The target was a PilZ domain-containing protein from Alkalimarinus.

Target sequence: MPLAAEKRKHPRIKVSFDVEVRHPLNGVAHYQTRDMSDTGMFVISKASEIVAQEGEIVRVLIETASFVEPMTVDMRVVRHTSDGKALSFI

Starting nanobody (VHH), numbered sequentially along the chain: QVQLQESGGGLVQAGGSLRLSCVASGRTLGTNSMVWFRQAPGKERKFVAAIMRGILLYAESVKGRFTISRDNAKNTVHLQMNSLKPEDTAVYYCHSYDSKYDLEYWGKGTQVTVSS

The two are predicted to dock like this:
């Protein structure tokens, strides 16, 4: 196995957990993730649920049972699709 | 360059426990993501547990039974596996991503076999 030849891959983890997405002016929405990687996550939503426009920064509250306290991160809205929204970590 | 080495696998009876370790050499893991995957013969590699951006994540099939933890002093990530089932039988791989250099690393794997 050529360990030194291992190429860059960001494994996308199929996990479902709750997130709260907060826009500074437009309020909050709650979604479940479809998947996550080190670069971002995809959240399931209807195409008509738009709290933030593409390119905008939102604050995401991550609500896994694994934390004593919820974790918040800033993310950029990358894309809206019919199935949900792609978010990237800043 | 980073090398990952898993250990702690073996044969155990159903209901038993194992503690896997993944030791990194070369550079400190720091805040790198660490993910455990497993692969049964003839099946796709599947997600088990992760520490990713400080978030602890678990596959639904292992929630409540497996616990991932990190020991930065030893540059090591652990997977505590309790209440093992035959369905947990697989080769377990650790994976790390270093966002600073946009590089990922895989270990060679450690075999876990759970007998009924």
């Amino acid at each position: 196995m050529p360990l030194a030849a291992e190429k860059r891959k960001h494994p996308r983890i199929k996990v479902s957990f709750d997130v709260e997405v907060r826009h500074p002016l437009n309020g909050v929405a709650h979604y479940q993730t479809r998947d996550m990687s080190d670069t971002g996550m995809f959240v399931i939503s209807k195409a008509s649920e738009i709290v933030a426009q593409e390119g905008e920064i939102v604050r995401v509250l991550i609500e896994t049972a694994s934390f004593v306290e919820p974790m918040t991160v800033d993310m950029r809205v990358v894309r809206h699709t019919s199935d949900g929204k792609a978010l990237s970590f800043i | 360059q980073v090398q990952l080495q898993e250990s702690g696998g073996g044969l155990v009876q159903a209901g038993g426990s194992l503690r896997l370790s993944c030791v990194a050499s070369g550079r400190t893991l720091g805040t790198n993501s660490m993910v455990w995957f497993r692969q049964a013969p003839g099946k796709e590699r599947k997600f088990v547990a992760a520490i990713m951006r400080g978030i602890l994540l678990y596959a639904e099939s292992v929630k409540g039974r497996f616990t991932i933890s990190r020991d930065n002093a030893k540059n090591t990530v652990h997977l505590q596996m309790n209440s093992l089932k035959p369905e947990d039988t697989a080769v377990y791989y650790c994976h790390s991503y270093d966002s600073k250099y946009d590089l990922e690393y895989w270990g060679k794997g450690t075999q876990v076999t759970v007998s009924s």

All structures and binding effects described here were predicted by computation rather than measured.

For L29I with M52I, predicted binding to the target was steady, and the starting design remained the baseline. In CDR2, M52 had rested against target I13, M36, S37 and D38. The shorter, branched isoleucine kept all but I13, suggesting that methionine's reach was dispensable. Position 29, in CDR1, made no lasting contact in either form.

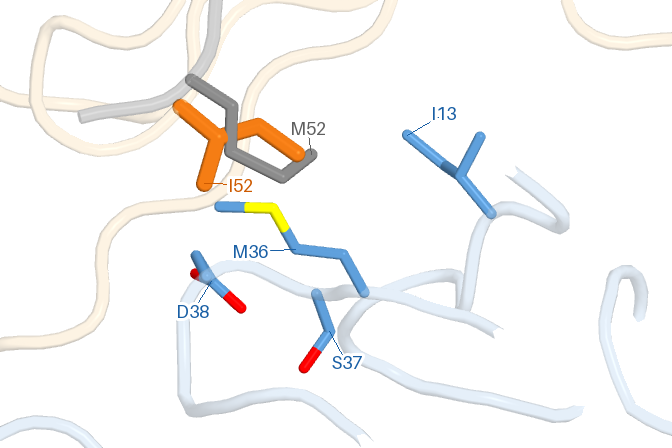
M52I beside target I13, M36, S37 and D38, with the old side chain in gray, the new one in orange and target residues in blue. Dashes in these pictures mark polar contacts in a single prediction; the text goes by what most predictions agree on, which may be fewer bonds.

For the L57H and D102Y variant, predicted affinity relative to the baseline fell sharply. L57 in CDR2 had lain against target F17, and D102 in CDR3 had hydrogen-bonded to target H10. The variant could not be placed reliably. A polar ring beside F17 or the loss of the carboxylate may have been responsible.

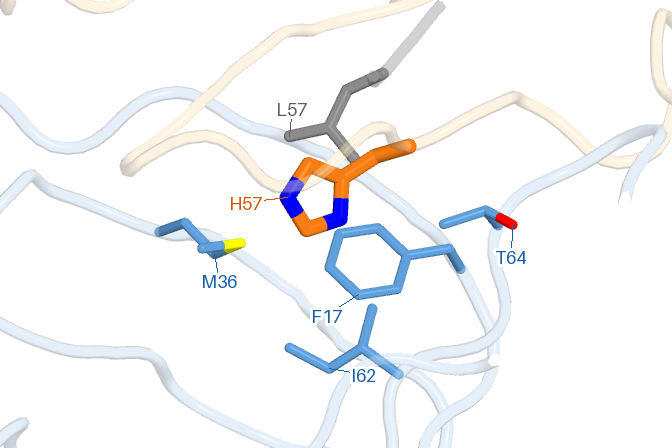
L57H with target F17, M36, I62 and T64.

With G54S and E104S, modelled binding held steady. E104 in CDR3 had contacted target R8 and K9 and hydrogen-bonded to the K9 backbone, whereas serine only grazed K9. Position 54 in CDR2 lost its faint contact with target F67 and M71. The glutamate's interactions therefore seemed to contribute little overall, and the baseline was retained.

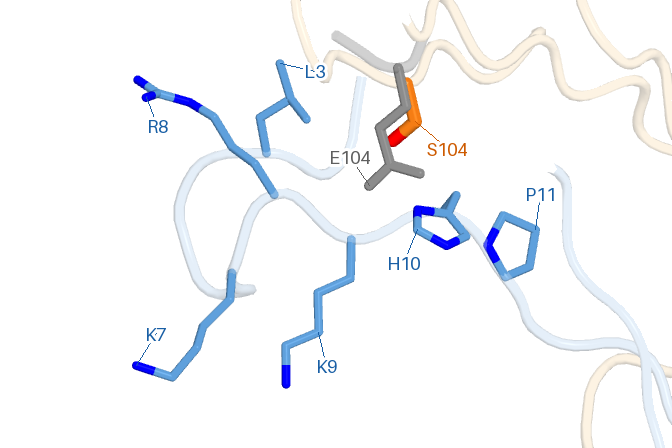
E104S with target K7, R8, K9, H10 and P11.

For V35L, R53K and E104I together, predicted binding was higher, and this variant became the baseline. I104 gave up the backbone hydrogen bond but lay along target K7 to H10, where the long aliphatic stems of lysine and arginine can accommodate a hydrophobic neighbour. K53 in CDR2 stayed against target F89 but lost arginine's bond to the target D38 backbone, while L35 in CDR1 still met target I13. In CDR3, H95 gained contact and a hydrogen bond with target D38, and Y97 reached target T39. No single change could be credited.

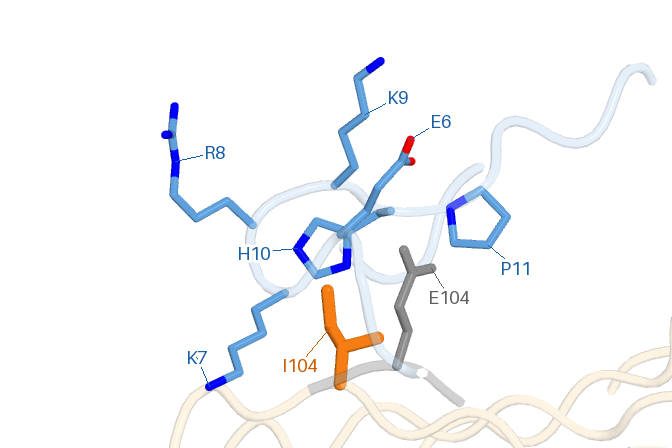
E104I alongside target residues E6 to P11.

For the K53M and I55D variant, computed affinity dropped far below the baseline. K53 had leaned on target F89, and I55 in CDR2 on target I62 and F89. No dependable arrangement emerged. Placing a carboxylate in this hydrophobic patch was a likely cost, although the effect of losing the lysine was not separated from it.

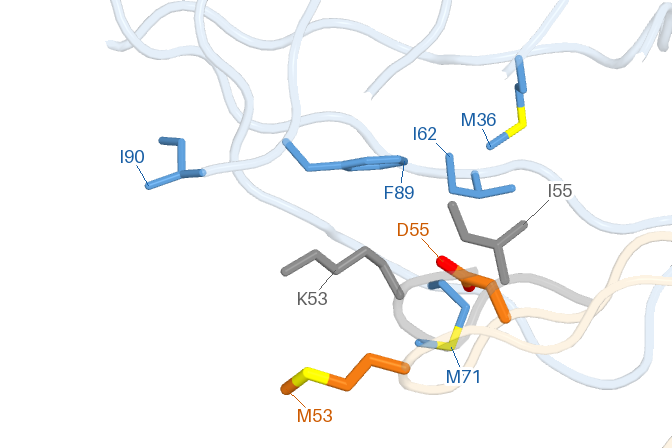
K53M and I55D laid onto the earlier design's pose, near target M36, I62, M71 and F89.

With M52I and L57V, predicted binding improved, and both changes entered the baseline. I52 retained target M36 and D38 and exchanged S37 for F89. V57 met target V15, where leucine had touched F17 and M36. Compact, branched side chains appeared to suit this largely nonpolar surface. M52I had brought no gain earlier in a different background, so the benefit may have come from valine or from the combination.

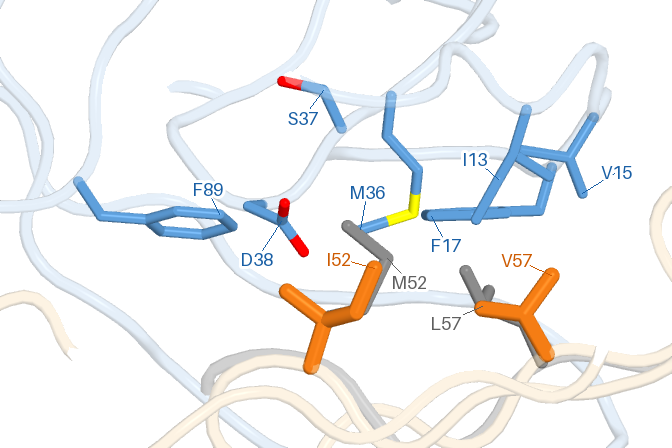
M52I and L57V with target V15, F17, M36, S37, D38 and F89.

For S33R, I52V and I104F, modelled binding was much lower. S33 in CDR1 had hydrogen-bonded to target D38, I52 had contacted target M36, D38 and F89, and I104 had rested on target K9 and H10. The new contacts were uncertain. Arginine may have been too large for the serine's site despite its complementary charge, but either other change could also have disturbed the fit.

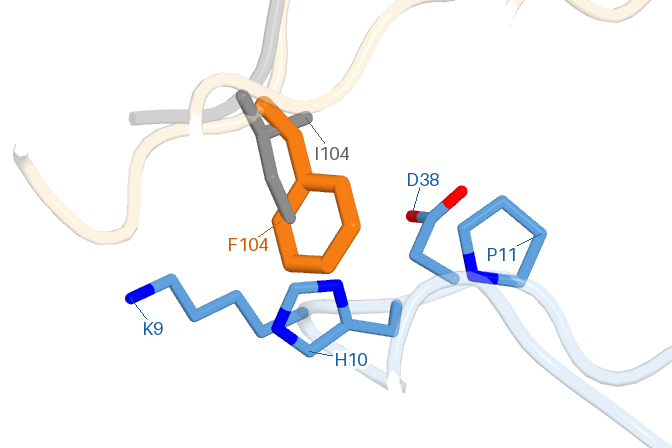
I104F laid onto the earlier design's pose, near target K9, H10, P11 and D38.

For the I52F and Y97E variant, predicted affinity fell steeply. The binder shifted, with F52 meeting target V15, M36 and S37 and leaving D38 and F89. Y97 had covered target H10, D38 and T39, but glutamate merely brushed S37. The hydrogen bond from binder S33 moved to the D38 backbone, and framework residues F37 and F47 lost target P11 and I13, respectively. Excess bulk at 52 and a negative charge near D38 were both plausible causes.

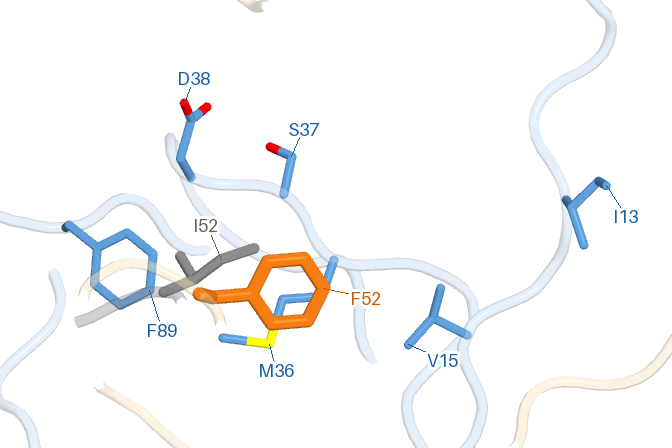
I52F with target V15, M36, S37, D38 and F89.

With H95V and I104W, computed binding deteriorated severely. H95 had touched target P11 and hydrogen-bonded to target D38, while I104 had adjoined target K9 and H10. The model gave no trustworthy placement. A valine side chain cannot supply that hydrogen bond, and tryptophan may have crowded the target loop.

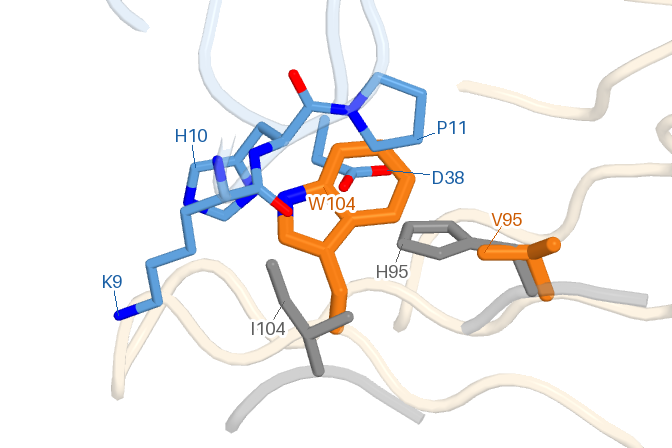
I104W and H95V laid onto the earlier design's pose, near target K9, H10, P11 and D38.

For S33M, H95F and Y97R, predicted binding was far lower. M33 contacted target I13 and D38, and F95 kept target P11, but both positions lost their hydrogen bonds to D38. R97 left target T39 and formed a salt bridge with D38 and a hydrogen bond to target H10. The binder moved, separating its I52 from target F89 and its W106 from target P11. The new charge pair apparently did not compensate for the original polar arrangement.

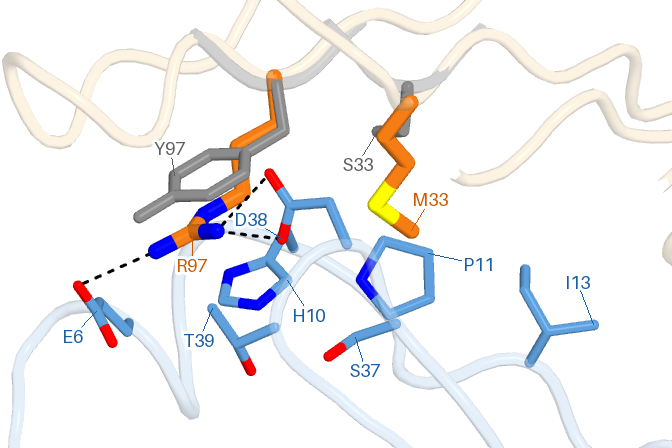
Y97R and S33M near target H10, I13, D38 and T39, with the old binder laid onto the new pose.

For the S33L, I55L and V57F variant, modelled affinity fell far below the baseline. S33 had bonded to target D38, I55 had nestled among target I62, F67, M71 and F89, and V57 had met target V15. No reliable complex was obtained. Leucine removed the hydroxyl at 33, and the other changes, though still hydrophobic, may have had unsuitable shapes.

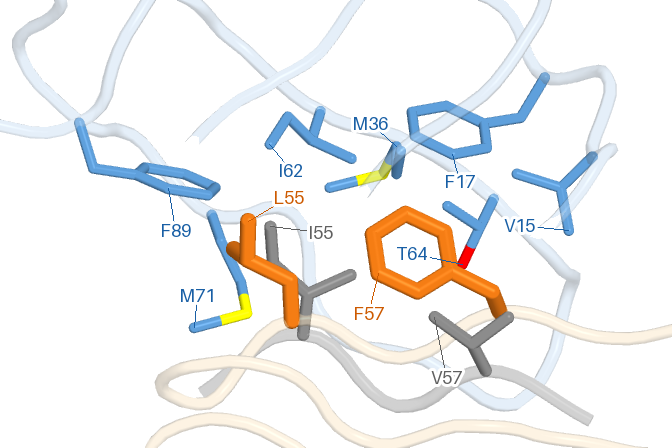
I55L and V57F with target V15, F17, I62, M71 and F89.

With K53F, I55M and I104H, predicted binding worsened greatly. K53 and I55 had shared target F89 in the hydrophobic patch, while I104 had lain against target K9 and H10. The variant's position was unresolved, so the contacts could not show which change was harmful.

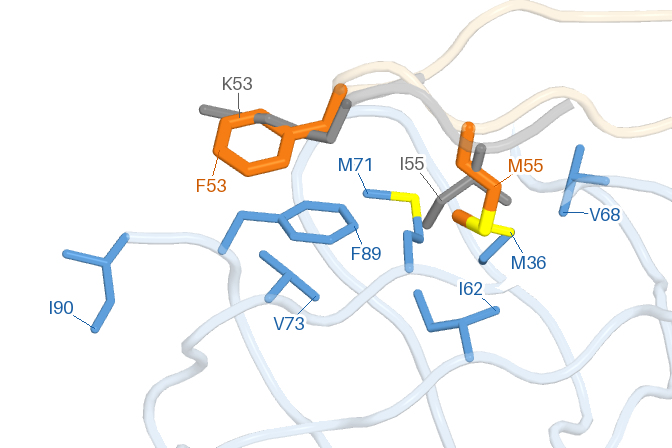
I55M and K53F with target M36, I62, M71, V73 and F89.

For I52F, K53R and I104E, computed binding was much lower. In a shifted complex, F52 lost target F89 and spread over I13, M36, S37 and D38. R53 regained its bond to the target D38 backbone, but E104 only skimmed the target loop that isoleucine had engaged. Binder H95 lost target D38, and Y97 lost target T39. Both variants carrying F52 had moved the binder, which suggested that the ring was too bulky, although neither isolated it.

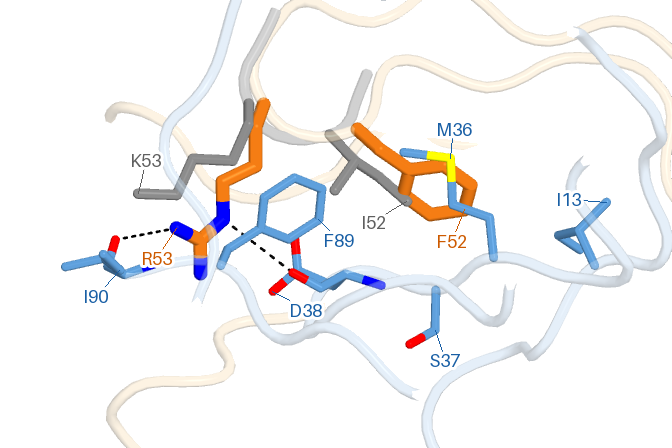
I52F and K53R with target I13, M36, S37, D38 and F89.

For the T31N and L56I variant, predicted affinity rose, making it the new baseline. Position 31 in CDR1 had no persistent contact before or after, and position 56 in CDR2 lost its marginal contact with target S66 and F67. The neighbouring I55 and V57 gained target M36 and F17, respectively. The benefit may thus have been indirect, through the seating of CDR2.

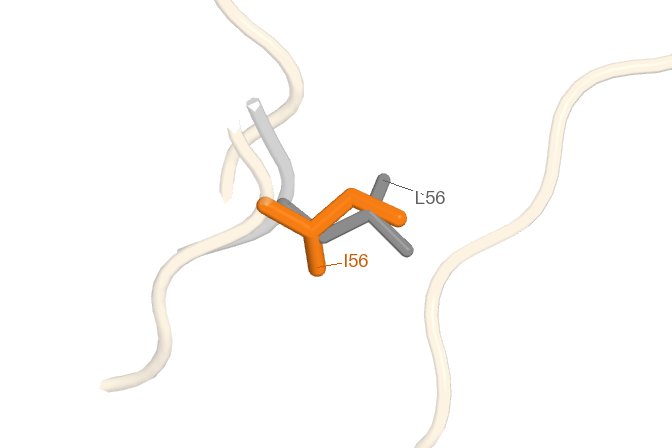
L56I, with no target residue close enough to be drawn.

With T28S, G30S and L103E, modelled binding held steady, and the changes were not kept. None of these CDR1 and CDR3 positions engaged the target consistently in either form. Binder S33 lost its hydrogen bond to target D38, suggesting that this bond alone was not decisive.

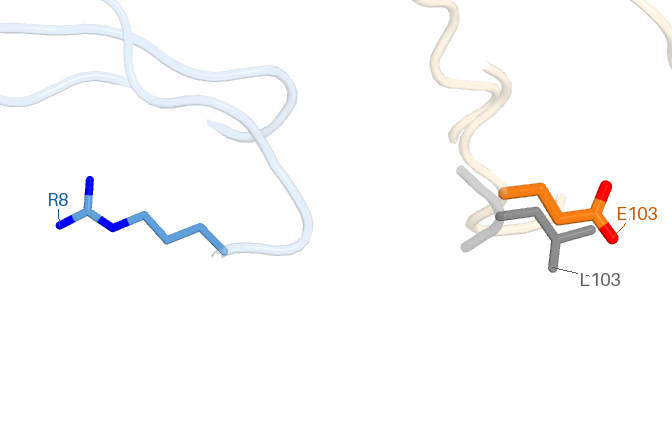
L103E with target R8.

For T28S with K100R, predicted binding was about the same, leaving the baseline in place. Both changes were conservative, and neither the old nor the new residues held a contact with the target.

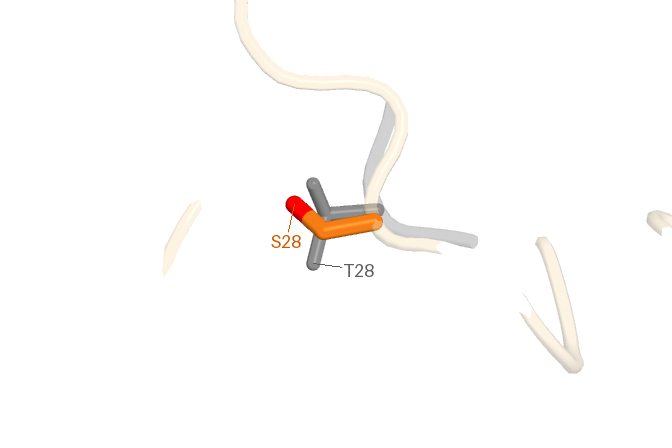
T28S, with no target residue near enough to be shown.

For the T28S and M34V variant, computed affinity stayed level with the baseline, which was retained. Neither CDR1 position made a stable contact before or after. Binder Y93 and W106 reached target P2 without evident benefit.

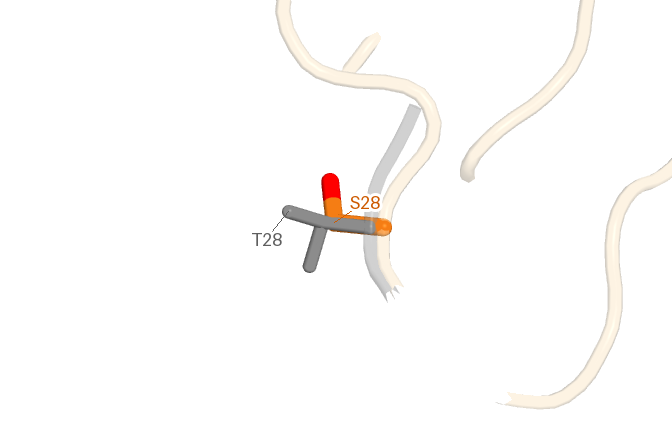
T28S, with no target residue within drawing range.

The best design overall carried T31N, V35L, M52I, R53K, L56I, L57V and E104I. It was predicted to bind far better than the starting nanobody, and its interface was modelled with confidence.

Final sequence: QVQLQESGGGLVQAGGSLRLSCVASGRTLGNNSMLWFRQAPGKERKFVAAIIKGIIVYAESVKGRFTISRDNAKNTVHLQMNSLKPEDTAVYYCHSYDSKYDLIYWGKGTQVTVSS

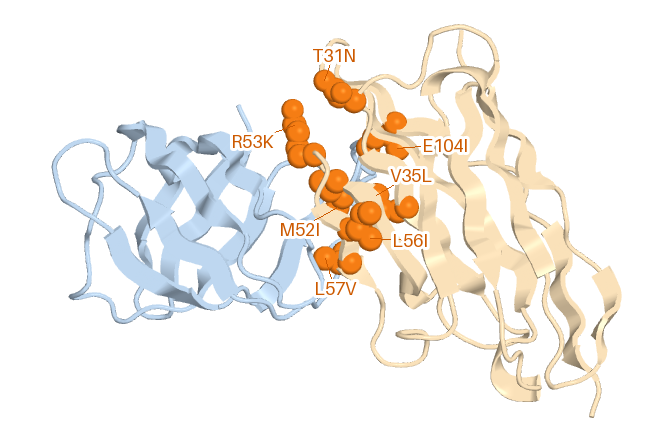
The final complex, with the target in pale blue, the binder in pale orange and side chains that differ from the start as orange spheres.

Taken together, the predictions favored branched aliphatic side chains in CDR2: I52 against target M36, D38 and F89, I55 among target M36, I62, V73 and F89, and V57 against target V15 and F17, with K53 also resting on target F89. Around target D38 they favored a small hydroxyl at binder position 33, a hydrogen-bonding histidine at 95 and a tyrosine ring at 97. Along the target's N-terminal loop, the preferred design set aliphatic I104 against R8 to H10, and the framework aromatics F37, F47 and W106 across P11, I13 and V15.

The predictions disfavored variants with aromatic rings at binder positions 52, 53, 57 or 104, acidic residues at 55 or 97, large residues at 33, or replacements for H95. Each of these appeared only alongside other changes, so their individual costs remained inferences.